This handout follows a small three-helix binder, 72 residues long, against a GPP34 family phosphoprotein from Leptolinea sp.; the target chain shown may be only one domain of the protein. Every structure and every outcome here comes from a structure prediction model, and no assay has measured any of the binding.

Target sequence: MLSVPEKLFLLSLYEKRNGSIQTNKSSLLPYGLIAGGLIQLILSGEGTINSSRKFIILNPATGYLSIPADLIHHILYEKDFRKCTFWIETLGRKRKKIEEVFLNHFVDSKILVLEGQVYRFSTEKDSTGKFNEKEEIRRQILGRGAISSETLAVVKLMNAVHLLDHLFTCDEIKPMHFQIDNLKNSVPQEEIVKQVDADILGIVDSLNQIIGNEKE

Starting binder sequence: DLLERFIRNGPEIVEVLRERYGPAAEARGRELLEAHVEKLRTARARGREEEAPEIQRRFARGVRRIRREANR

The predicted pose of the binder on its target:
Amino acid sequence: MLSVPEKLFLLSLYEKRNGSIQTNKSSLLPYGLIAGGLIQLILSGEGTINSSRKFIILNPATGYLSIPADLIHHILYEKDFRKCTFWIETLGRKRKKIEEVFLNHFVDSKILVLEGQVYRFSTEKDSTGKFNEKEEIRRQILGRGAISSETLAVVKLMNAVHLLDHLFTCDEIKPMHFQIDNLKNSVPQEEIVKQVDADILGIVDSLNQIIGNEKE
Amino acid sequence: DLLERFIRNGPEIVEVLRERYGPAAEARGRELLEAHVEKLRTARARGREEEAPEIQRRFARGVRRIRREANR
Repeated sequence: MLSVPEKLFLLSLYEKRNGSIQTNKSSLLPYGLIAGGLIQLILSGEGTINSSRKFIILNPATGYLSIPADLIHHILYEKDFRKCTFWIETLGRKRKKIEEVFLNHFVDSKILVLEGQVYRFSTEKDSTGKFNEKEEIRRQILGRGAISSETLAVVKLMNAVHLLDHLFTCDEIKPMHFQIDNLKNSVPQEEIVKQVDADILGIVDSLNQIIGNEKE
Repeated sequence: DLLERFIRNGPEIVEVLRERYGPAAEARGRELLEAHVEKLRTARARGREEEAPEIQRRFARGVRRIRREANR
């Protein structure tokens, strides 16, 4: 199963008519990917945030996570704890390095293949992986059931970095714009899930501060 | 320096245990932290700094145990 930052990166990609993959060159996407990595550490139980939005690493990096989240885990564990905004801003500036990490990881995990200098989706993995990820998110958001913490995270991140049109059509976005800004699970949740969701929203708030989303 | 980072970061981990699970979890976390800081200091004093990663892993396992038990 793909992690939150892997889903965000996958859903950001463009596929040209000839099947070649083009990366999204948004200046905002790298910040969203770092926030996604922090959220993944929350979801795995390796990290949390305190009342002042400082990101607290609970465990040493162990290599159990996917490489993007594991790399963030290692960096943060080696340093003093800092606010989520500090990490999002400081690491998010490294667009080229972030893109390289995800592309190499997707090749290594056989999501993509590199033929010469051209990326394509791998036929060795289910080639509908991006479609399946998109459709599951759409099913949860457009349906009436519970919204998973992962789906909440991906939708909030994509909204923050202005990629909602990769998930929903223009006609779907128009009526849900206010609802996405206030998205929360309307189904009763266990106390632990409520805590995780609150931490996710705290990281999304930190992302919004860094990228200036108050203008949306 | 792992020992100095552990001394600085450990109290913040214990404070999160308090914020999330209350004073009983904080007390367990503080006891765990103090024990592992002492183990790290002893290893350093004896020139056995190669033991530090395992001491840190044991601390992390203890924190995970406190969280699991508090979540029940």

In the starting model, helix 1 of the binder does most of the work. Near its beginning, R5 forms a salt bridge with the target's E78 and R8 forms one with D80. In the middle, N9, E12 and I13 lie against the target's F81, I13 also reaches L58, and E12 pairs with K54. Further along, V16 sits against N50 and I56, E19 hydrogen-bonds to S51, and R20 holds T48, the backbone of I49, and D199. Helix 3 adds lighter contacts: A60 with the target's N59, and R67 with L58.

Each step below tries one or more changes on the best design so far. Try to guess the answer before reading the result.

## Step 1: R64H

If we introduced R64H, should we expect the binder to improve? R64 sits on helix 3 of the binder, where it only grazes the target's N59.

Result: No, expect no meaningful change. In the model, H64 has no lasting contact with the target. The old arginine had little hold here, so there was probably little to lose. The change is not kept.

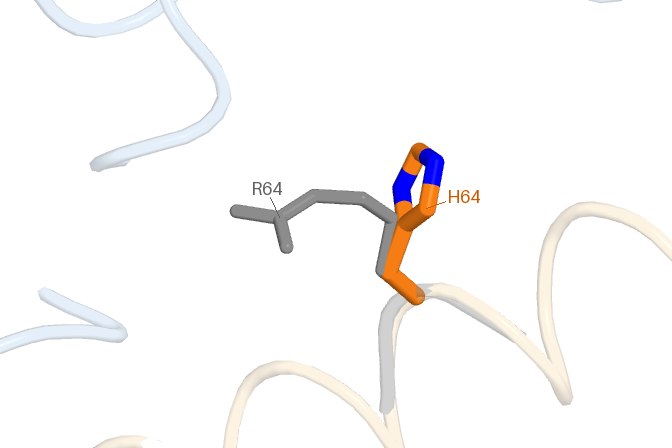
Close-up of R64H, with the old side chain in gray and the new one in orange; target residues are blue in these close-ups, but none lies near enough to be drawn here. Throughout, dashed lines are the polar contacts of just the one model drawn; the discussion ignores those that don't recur across predictions.

## Step 2: R20Y

Determine whether binding rises after R20Y. R20, late in helix 1 of the binder, hydrogen-bonds to the target's T48 and to the backbone of I49, and forms a salt bridge with D199.

Result: No, it is predicted to fall. Y20 keeps a hydrogen bond to the backbone of I49, gains one to D199 and lies against Q195, but the contact with T48 is gone. Tyrosine is neutral, so it cannot replace the salt bridge with D199, which is the likely cost. R20 stays.

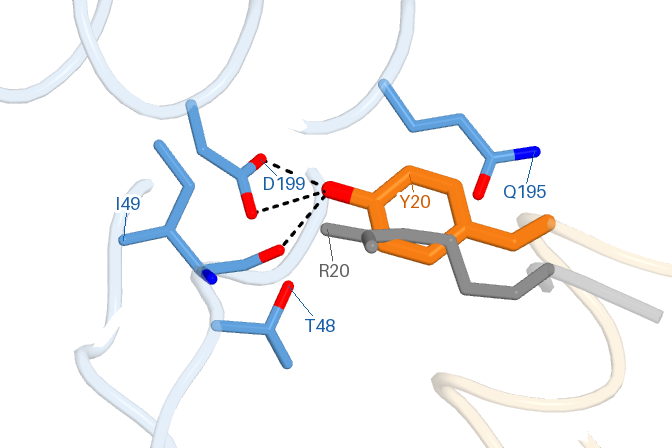
Close-up of R20Y beside the target's T48, I49, Q195 and D199.

## Step 3: R8F/E12R/R20K

I would appreciate it if you could let me know whether R8F/E12R/R20K tends to improve or spoil binding to the target. All three residues are on helix 1 of the binder. R8 pairs with the target's D80, E12 pairs with K54 and rests on F81, and R20 holds T48, I49 and D199.

Result: It is predicted to spoil it, and by a large margin. The model finds no placement it trusts, so there are no new contacts to read. One plausible reason is charge: R8F removes the positive partner of D80, while E12R sets a positive residue where K54 had a negative one. The three changes came together, so the blame cannot be divided. None is kept.

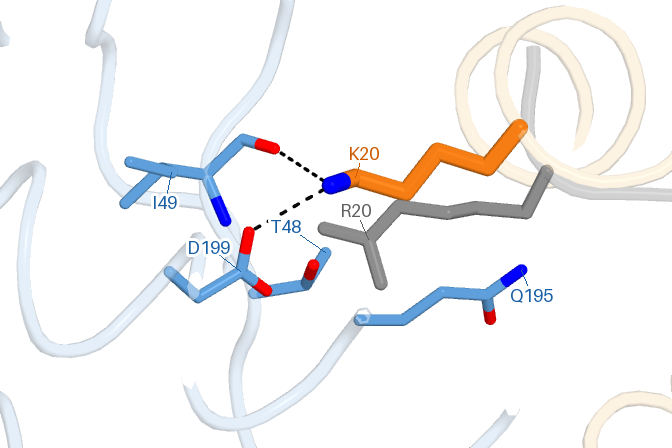
Close-up of R20K, one of the three changes, beside the target's T48, I49, Q195 and D199.

## Step 4: E19D

Assume E19D were introduced. Is binding to the target predicted to drop? E19, on helix 1 of the binder, hydrogen-bonds to S51 of the target, both to its side chain and to its backbone.

Result: Yes, predicted to drop. D19 makes no lasting contact with the target. Aspartate carries the same charge as glutamate but is one carbon shorter, so reach is the likely problem. E19 stays.

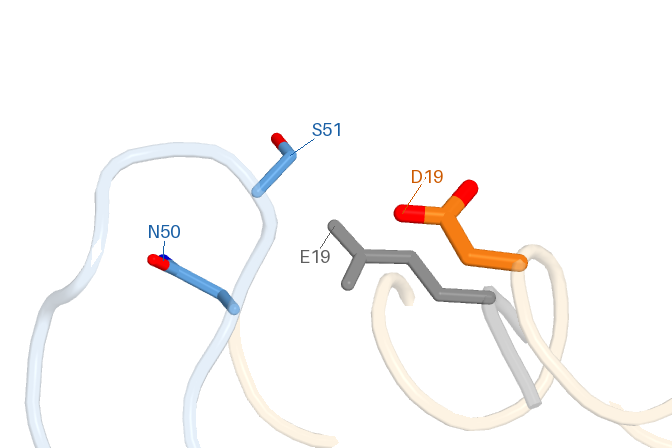
Close-up of E19D beside the target's N50 and S51.

## Step 5: E12L/E19I/R20L

I'm curious whether E12L/E19I/R20L is predicted to leave the target bound more firmly than the best design so far does. The changes replace three charged residues on helix 1 of the binder with greasy ones. E12 pairs with the target's K54 and touches F81, E19 hydrogen-bonds to S51, and R20 holds T48, I49 and D199.

Result: No, less firmly, by the model's prediction. The binder settles in a different pose, with L12 against the target's I75, I19 against T90, and L20 against R82 and F86. The new side chains cannot form the old salt bridges, which may be why the original placement is lost. The separate effects are unknown, and none of the changes is kept.

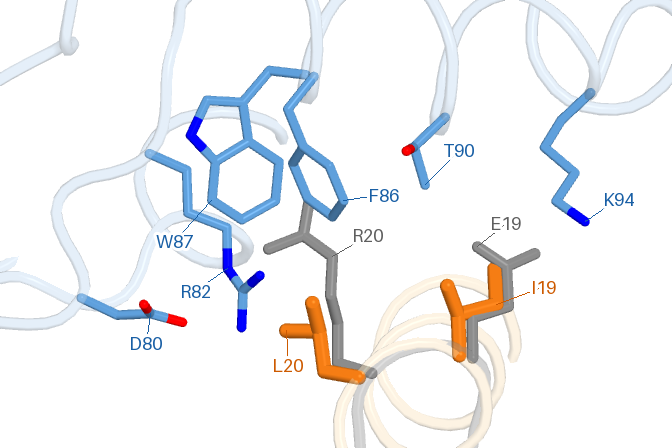
Close-up of E19I and R20L with the target's D80, R82, F86, W87, T90 and K94.

## Step 6: R57E/R64N

If we introduced R57E/R64N, should we expect the binder to improve? Both positions are on helix 3 of the binder, and both arginines make only glancing contact with the target, R57 with P60 and R64 with N59.

Result: Yes, improvement expected. N64 now hydrogen-bonds to the backbone of the target's G45, while E57 merely brushes N59. Nearby, A60 and V63 of the binder come to rest on L58, and N71 on E191. This fuller set of contacts may explain the gain, though the pair was tried together and neither change can claim it. Both are carried forward.

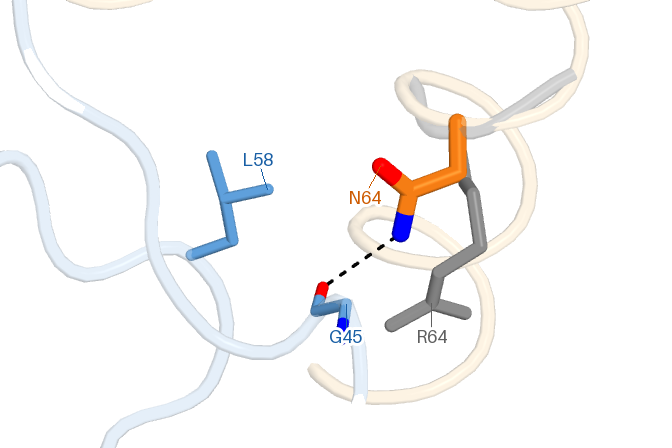
Close-up of R64N, one of the two changes, beside the target's G45 and L58.

## Step 7: R5M

Determine whether binding rises after R5M. In the best design so far, R5 on helix 1 of the binder hydrogen-bonds to the backbone of the target's L76 and E78.

Result: No, it is predicted to fall. M5 still lies against Y77 and E78, and L2 and Q56 of the binder both pick up contacts with Y77. But V63 leaves L58, and N64 loses its hydrogen bond to G45. Methionine has no charge and cannot make arginine's polar contacts, a likely reason for the decline. R5 stays.

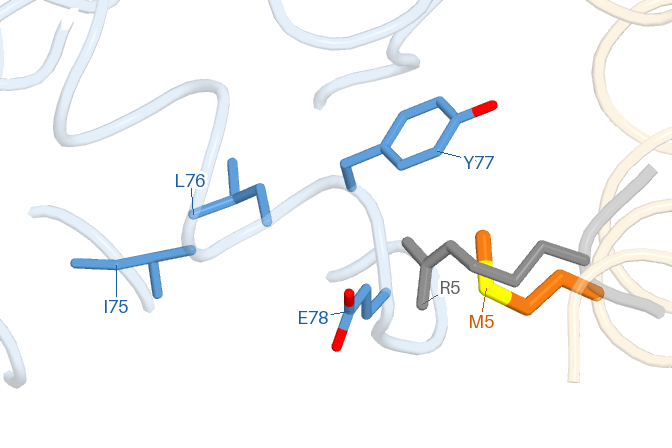
Close-up of R5M beside the target's I75, L76, Y77 and E78.

## Step 8: E4R/P23A/Q56E

I would be glad to know whether E4R/P23A/Q56E tends to improve or spoil binding to the target. On the binder, E4 in helix 1 and P23 in helix 2 have no lasting contact with the target. Q56 in helix 3 hydrogen-bonds to the backbone of L58 and sits against N59 and P60.

Result: It is predicted to improve it. R4 forms a salt bridge with the target's D80, E56 hydrogen-bonds to Y77, and A23 still touches nothing. R5 now pairs with E78, although I13 gives up its contact with L58. A positive residue near D80 is a sensible fit, but the three changes were not separated, so the credit stays shared. All three are carried forward.

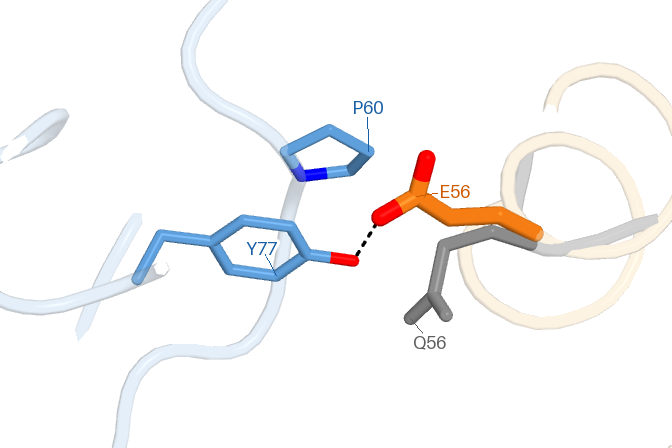
Close-up of Q56E, one of the three changes, beside the target's P60 and Y77.

## Step 9: N64G

Assume N64G were introduced. Is binding to the target predicted to drop? In the best design so far, N64 on helix 3 of the binder hydrogen-bonds to the target's N59.

Result: No, predicted to stay level. G64 has no side chain to make that bond, and R67 also loses a hydrogen bond to the backbone of G45. Meanwhile I13 regains L58 and V16 regains I56, which may offset the losses. The bond from N64 seems to add little by itself. N64 stays.

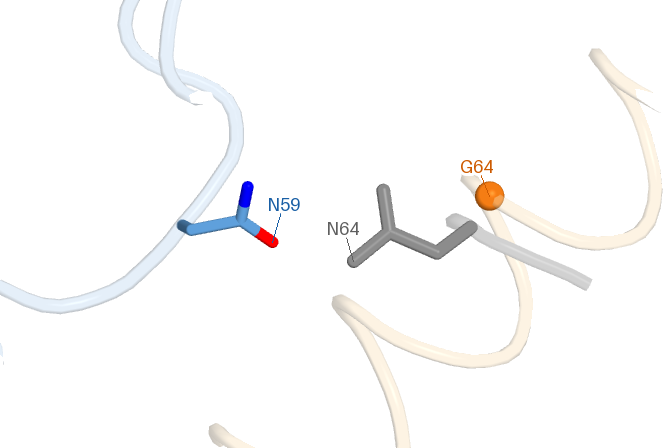
Close-up of N64G beside the target's N59.

## Step 10: R4K/I13A/E19T

I'm curious whether R4K/I13A/E19T is predicted to leave the target bound more firmly than the best design so far does. All three are on helix 1 of the binder: R4 pairs with the target's D80, I13 rests on F81, and E19 hydrogen-bonds to S51.

Result: No, the prediction is far less firmly. The model offers no trustworthy pose, so new contacts cannot be described. Lysine keeps the charge of R4, but alanine offers F81 much less greasy surface than isoleucine, and threonine is shorter than glutamate and uncharged. Those last two losses may matter most, though the step does not isolate them. None of the changes is kept.

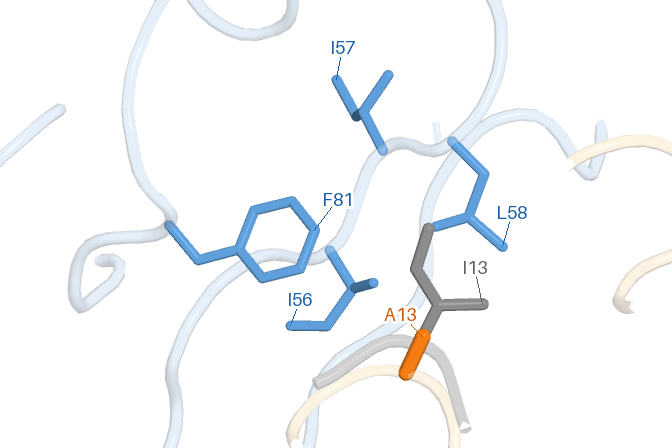
Close-up of I13A, one of the three changes, beside the target's I56, I57, L58 and F81.

## Step 11: R20T

If we introduced R20T, should we expect the binder to improve? R20 on helix 1 of the binder still holds the target's T48, the backbone of I49, and D199, and now also lies against Q195.

Result: No, expect a decline. T20 has no lasting contact with the target, and R67 loses its hydrogen bond to G45 as well. Threonine is short and neutral, so it probably can neither reach these partners nor pair with D199. R20 stays.

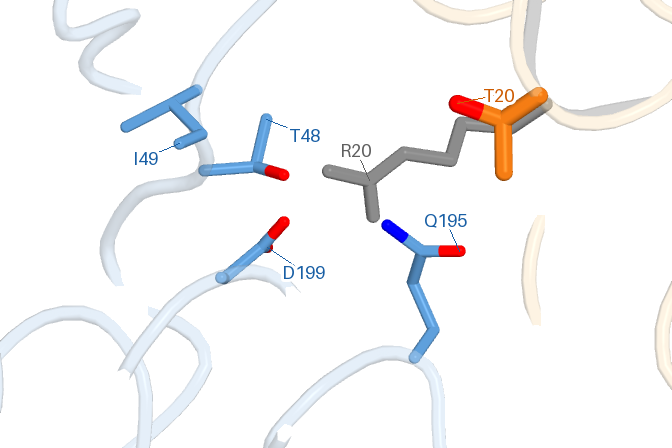
Close-up of R20T beside the target's T48, I49, Q195 and D199.

## Step 12: R20I

Determine whether binding rises after R20I. The position and its contacts are those of the previous step: the binder's R20 against the target's T48, I49, Q195 and D199.

Result: No, it is predicted to fall, and by a lot. The model gives no pose worth reading. Isoleucine is greasy and can form neither hydrogen bonds nor a salt bridge through its side chain, a poor match for this polar group. R20 stays.

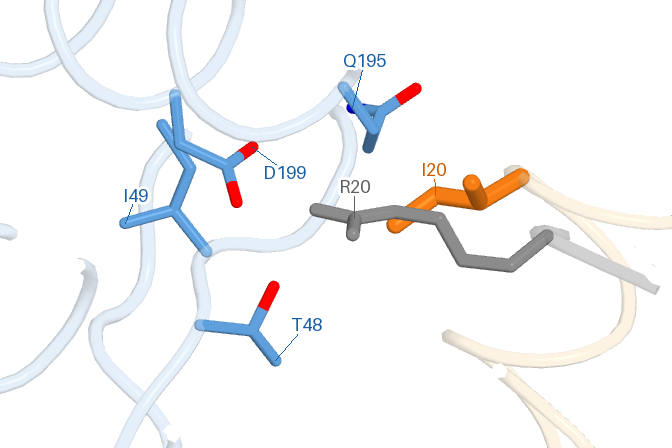
Close-up of R20I beside the target's T48, I49, Q195 and D199.

## Step 13: E19H

Could you let me know whether E19H tends to improve or spoil binding to the target? E19 on helix 1 of the binder hydrogen-bonds to the side chain and backbone of the target's S51 and sits against it.

Result: It is predicted to spoil it badly. Again no reliable pose emerges. Histidine is polar, but it lacks glutamate's negative charge and has a different shape, so it probably cannot take over the same bonds. E19 stays.

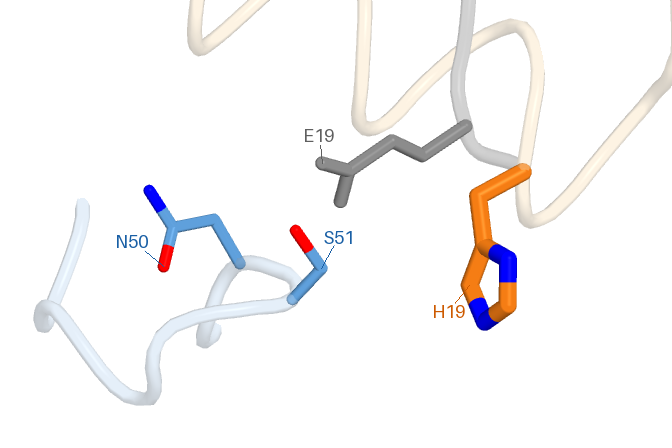
Close-up of E19H beside the target's N50 and S51.

## Step 14: L2A

Assume L2A were introduced. Is binding to the target predicted to drop? L2, near the start of helix 1 of the binder, only skims the target's Y77.

Result: No, it's predicted to rise. A2 makes no lasting contact, and R67 loses its hydrogen bond to the backbone of G45. The listed contacts therefore do not explain the gain; at most they suggest that leucine was doing little here. L2A is carried forward.

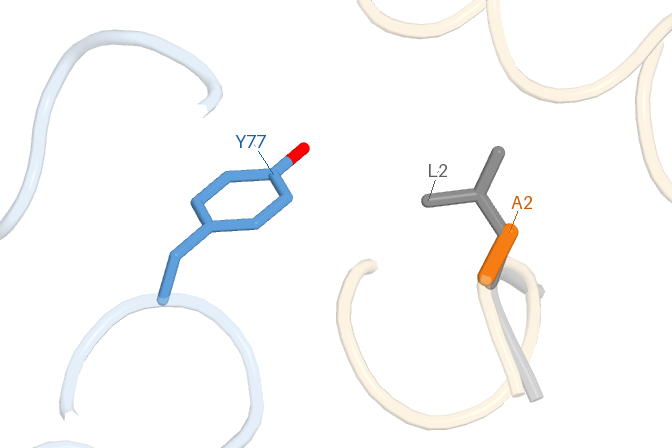
Close-up of L2A beside the target's Y77.

## Step 15: I13S/E19Y/E57V

I'm curious whether I13S/E19Y/E57V is predicted to leave the target bound more firmly than the best design so far does. On helix 1 of the binder, I13 rests on the target's F81 and E19 hydrogen-bonds to S51. On helix 3, E57 just grazes P60.

Result: No, far less firmly, the model predicts. It reaches no dependable pose. Serine is small and polar, a weak partner for F81, and tyrosine lacks the charge of E19; either could contribute, but the changes are not separated. None is kept.

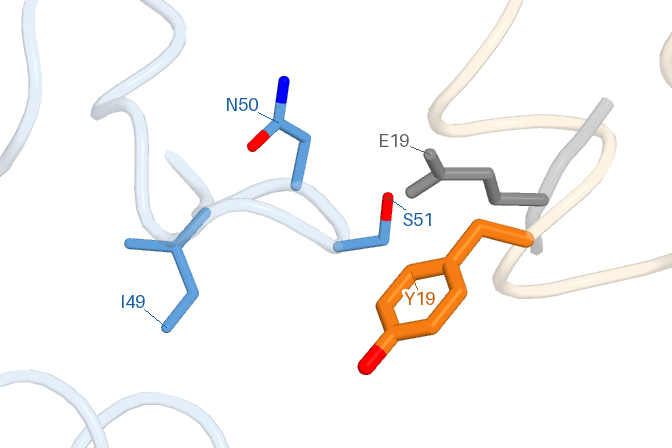
Close-up of E19Y, one of the three changes, beside the target's I49, N50 and S51.

## The design at the end

The overall best is the design from step 14. It differs from the start by L2A/E4R/P23A/Q56E/R57E/R64N, and its binding is predicted to be far better than the start's.

Final binder sequence: DALRRFIRNGPEIVEVLRERYGAAAEARGRELLEAHVEKLRTARARGREEEAPEIEERFARGVNRIRREANR

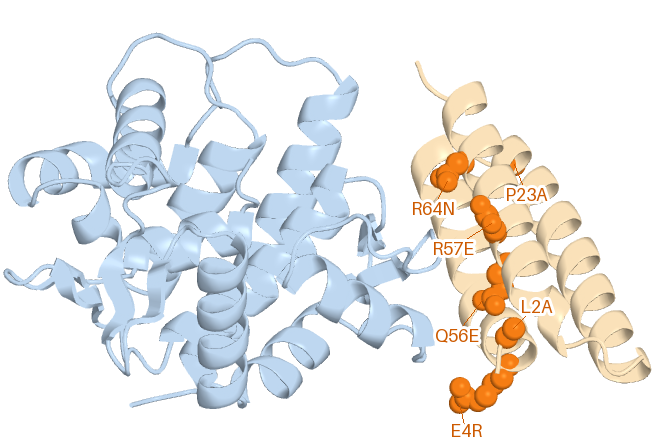
The whole final complex, with the target in pale blue, the binder in pale orange, and the side chains that differ from the start as orange spheres.

## What this target wants from a binder

The predictions favor a first helix whose charges match the target's. Position 20 has the clearest case: arginine reaches T48, I49 and D199, and tyrosine, threonine and isoleucine each do worse alone. Lysine and leucine were tried only in groups that also failed. Position 19 favors glutamate beside S51. Aspartate and histidine each lose ground alone, so neither the charge nor the polarity is enough without the right length and shape.

Near the start of the helix, position 5 favors arginine over methionine beside E78. Arginines at 4 and 8 suit D80, and glutamate at 12 suits K54, but these three were tested only alongside other changes. Position 13 appears to want a greasy side chain against F81; alanine and serine both appear in failed groups, so that lesson is also tentative.

Helix 3 looks more forgiving. At position 64, histidine matches arginine and glycine matches asparagine, so a lone hydrogen bond there seems to count for little. Glutamate at 56 can reach Y77, and it arrived in a group predicted to help. At position 2, alanine is favored over leucine, for reasons the contacts do not show.

What to avoid, on these predictions, is trading the charged residues at 5, 19 and 20 for neutral ones, or shortening E19.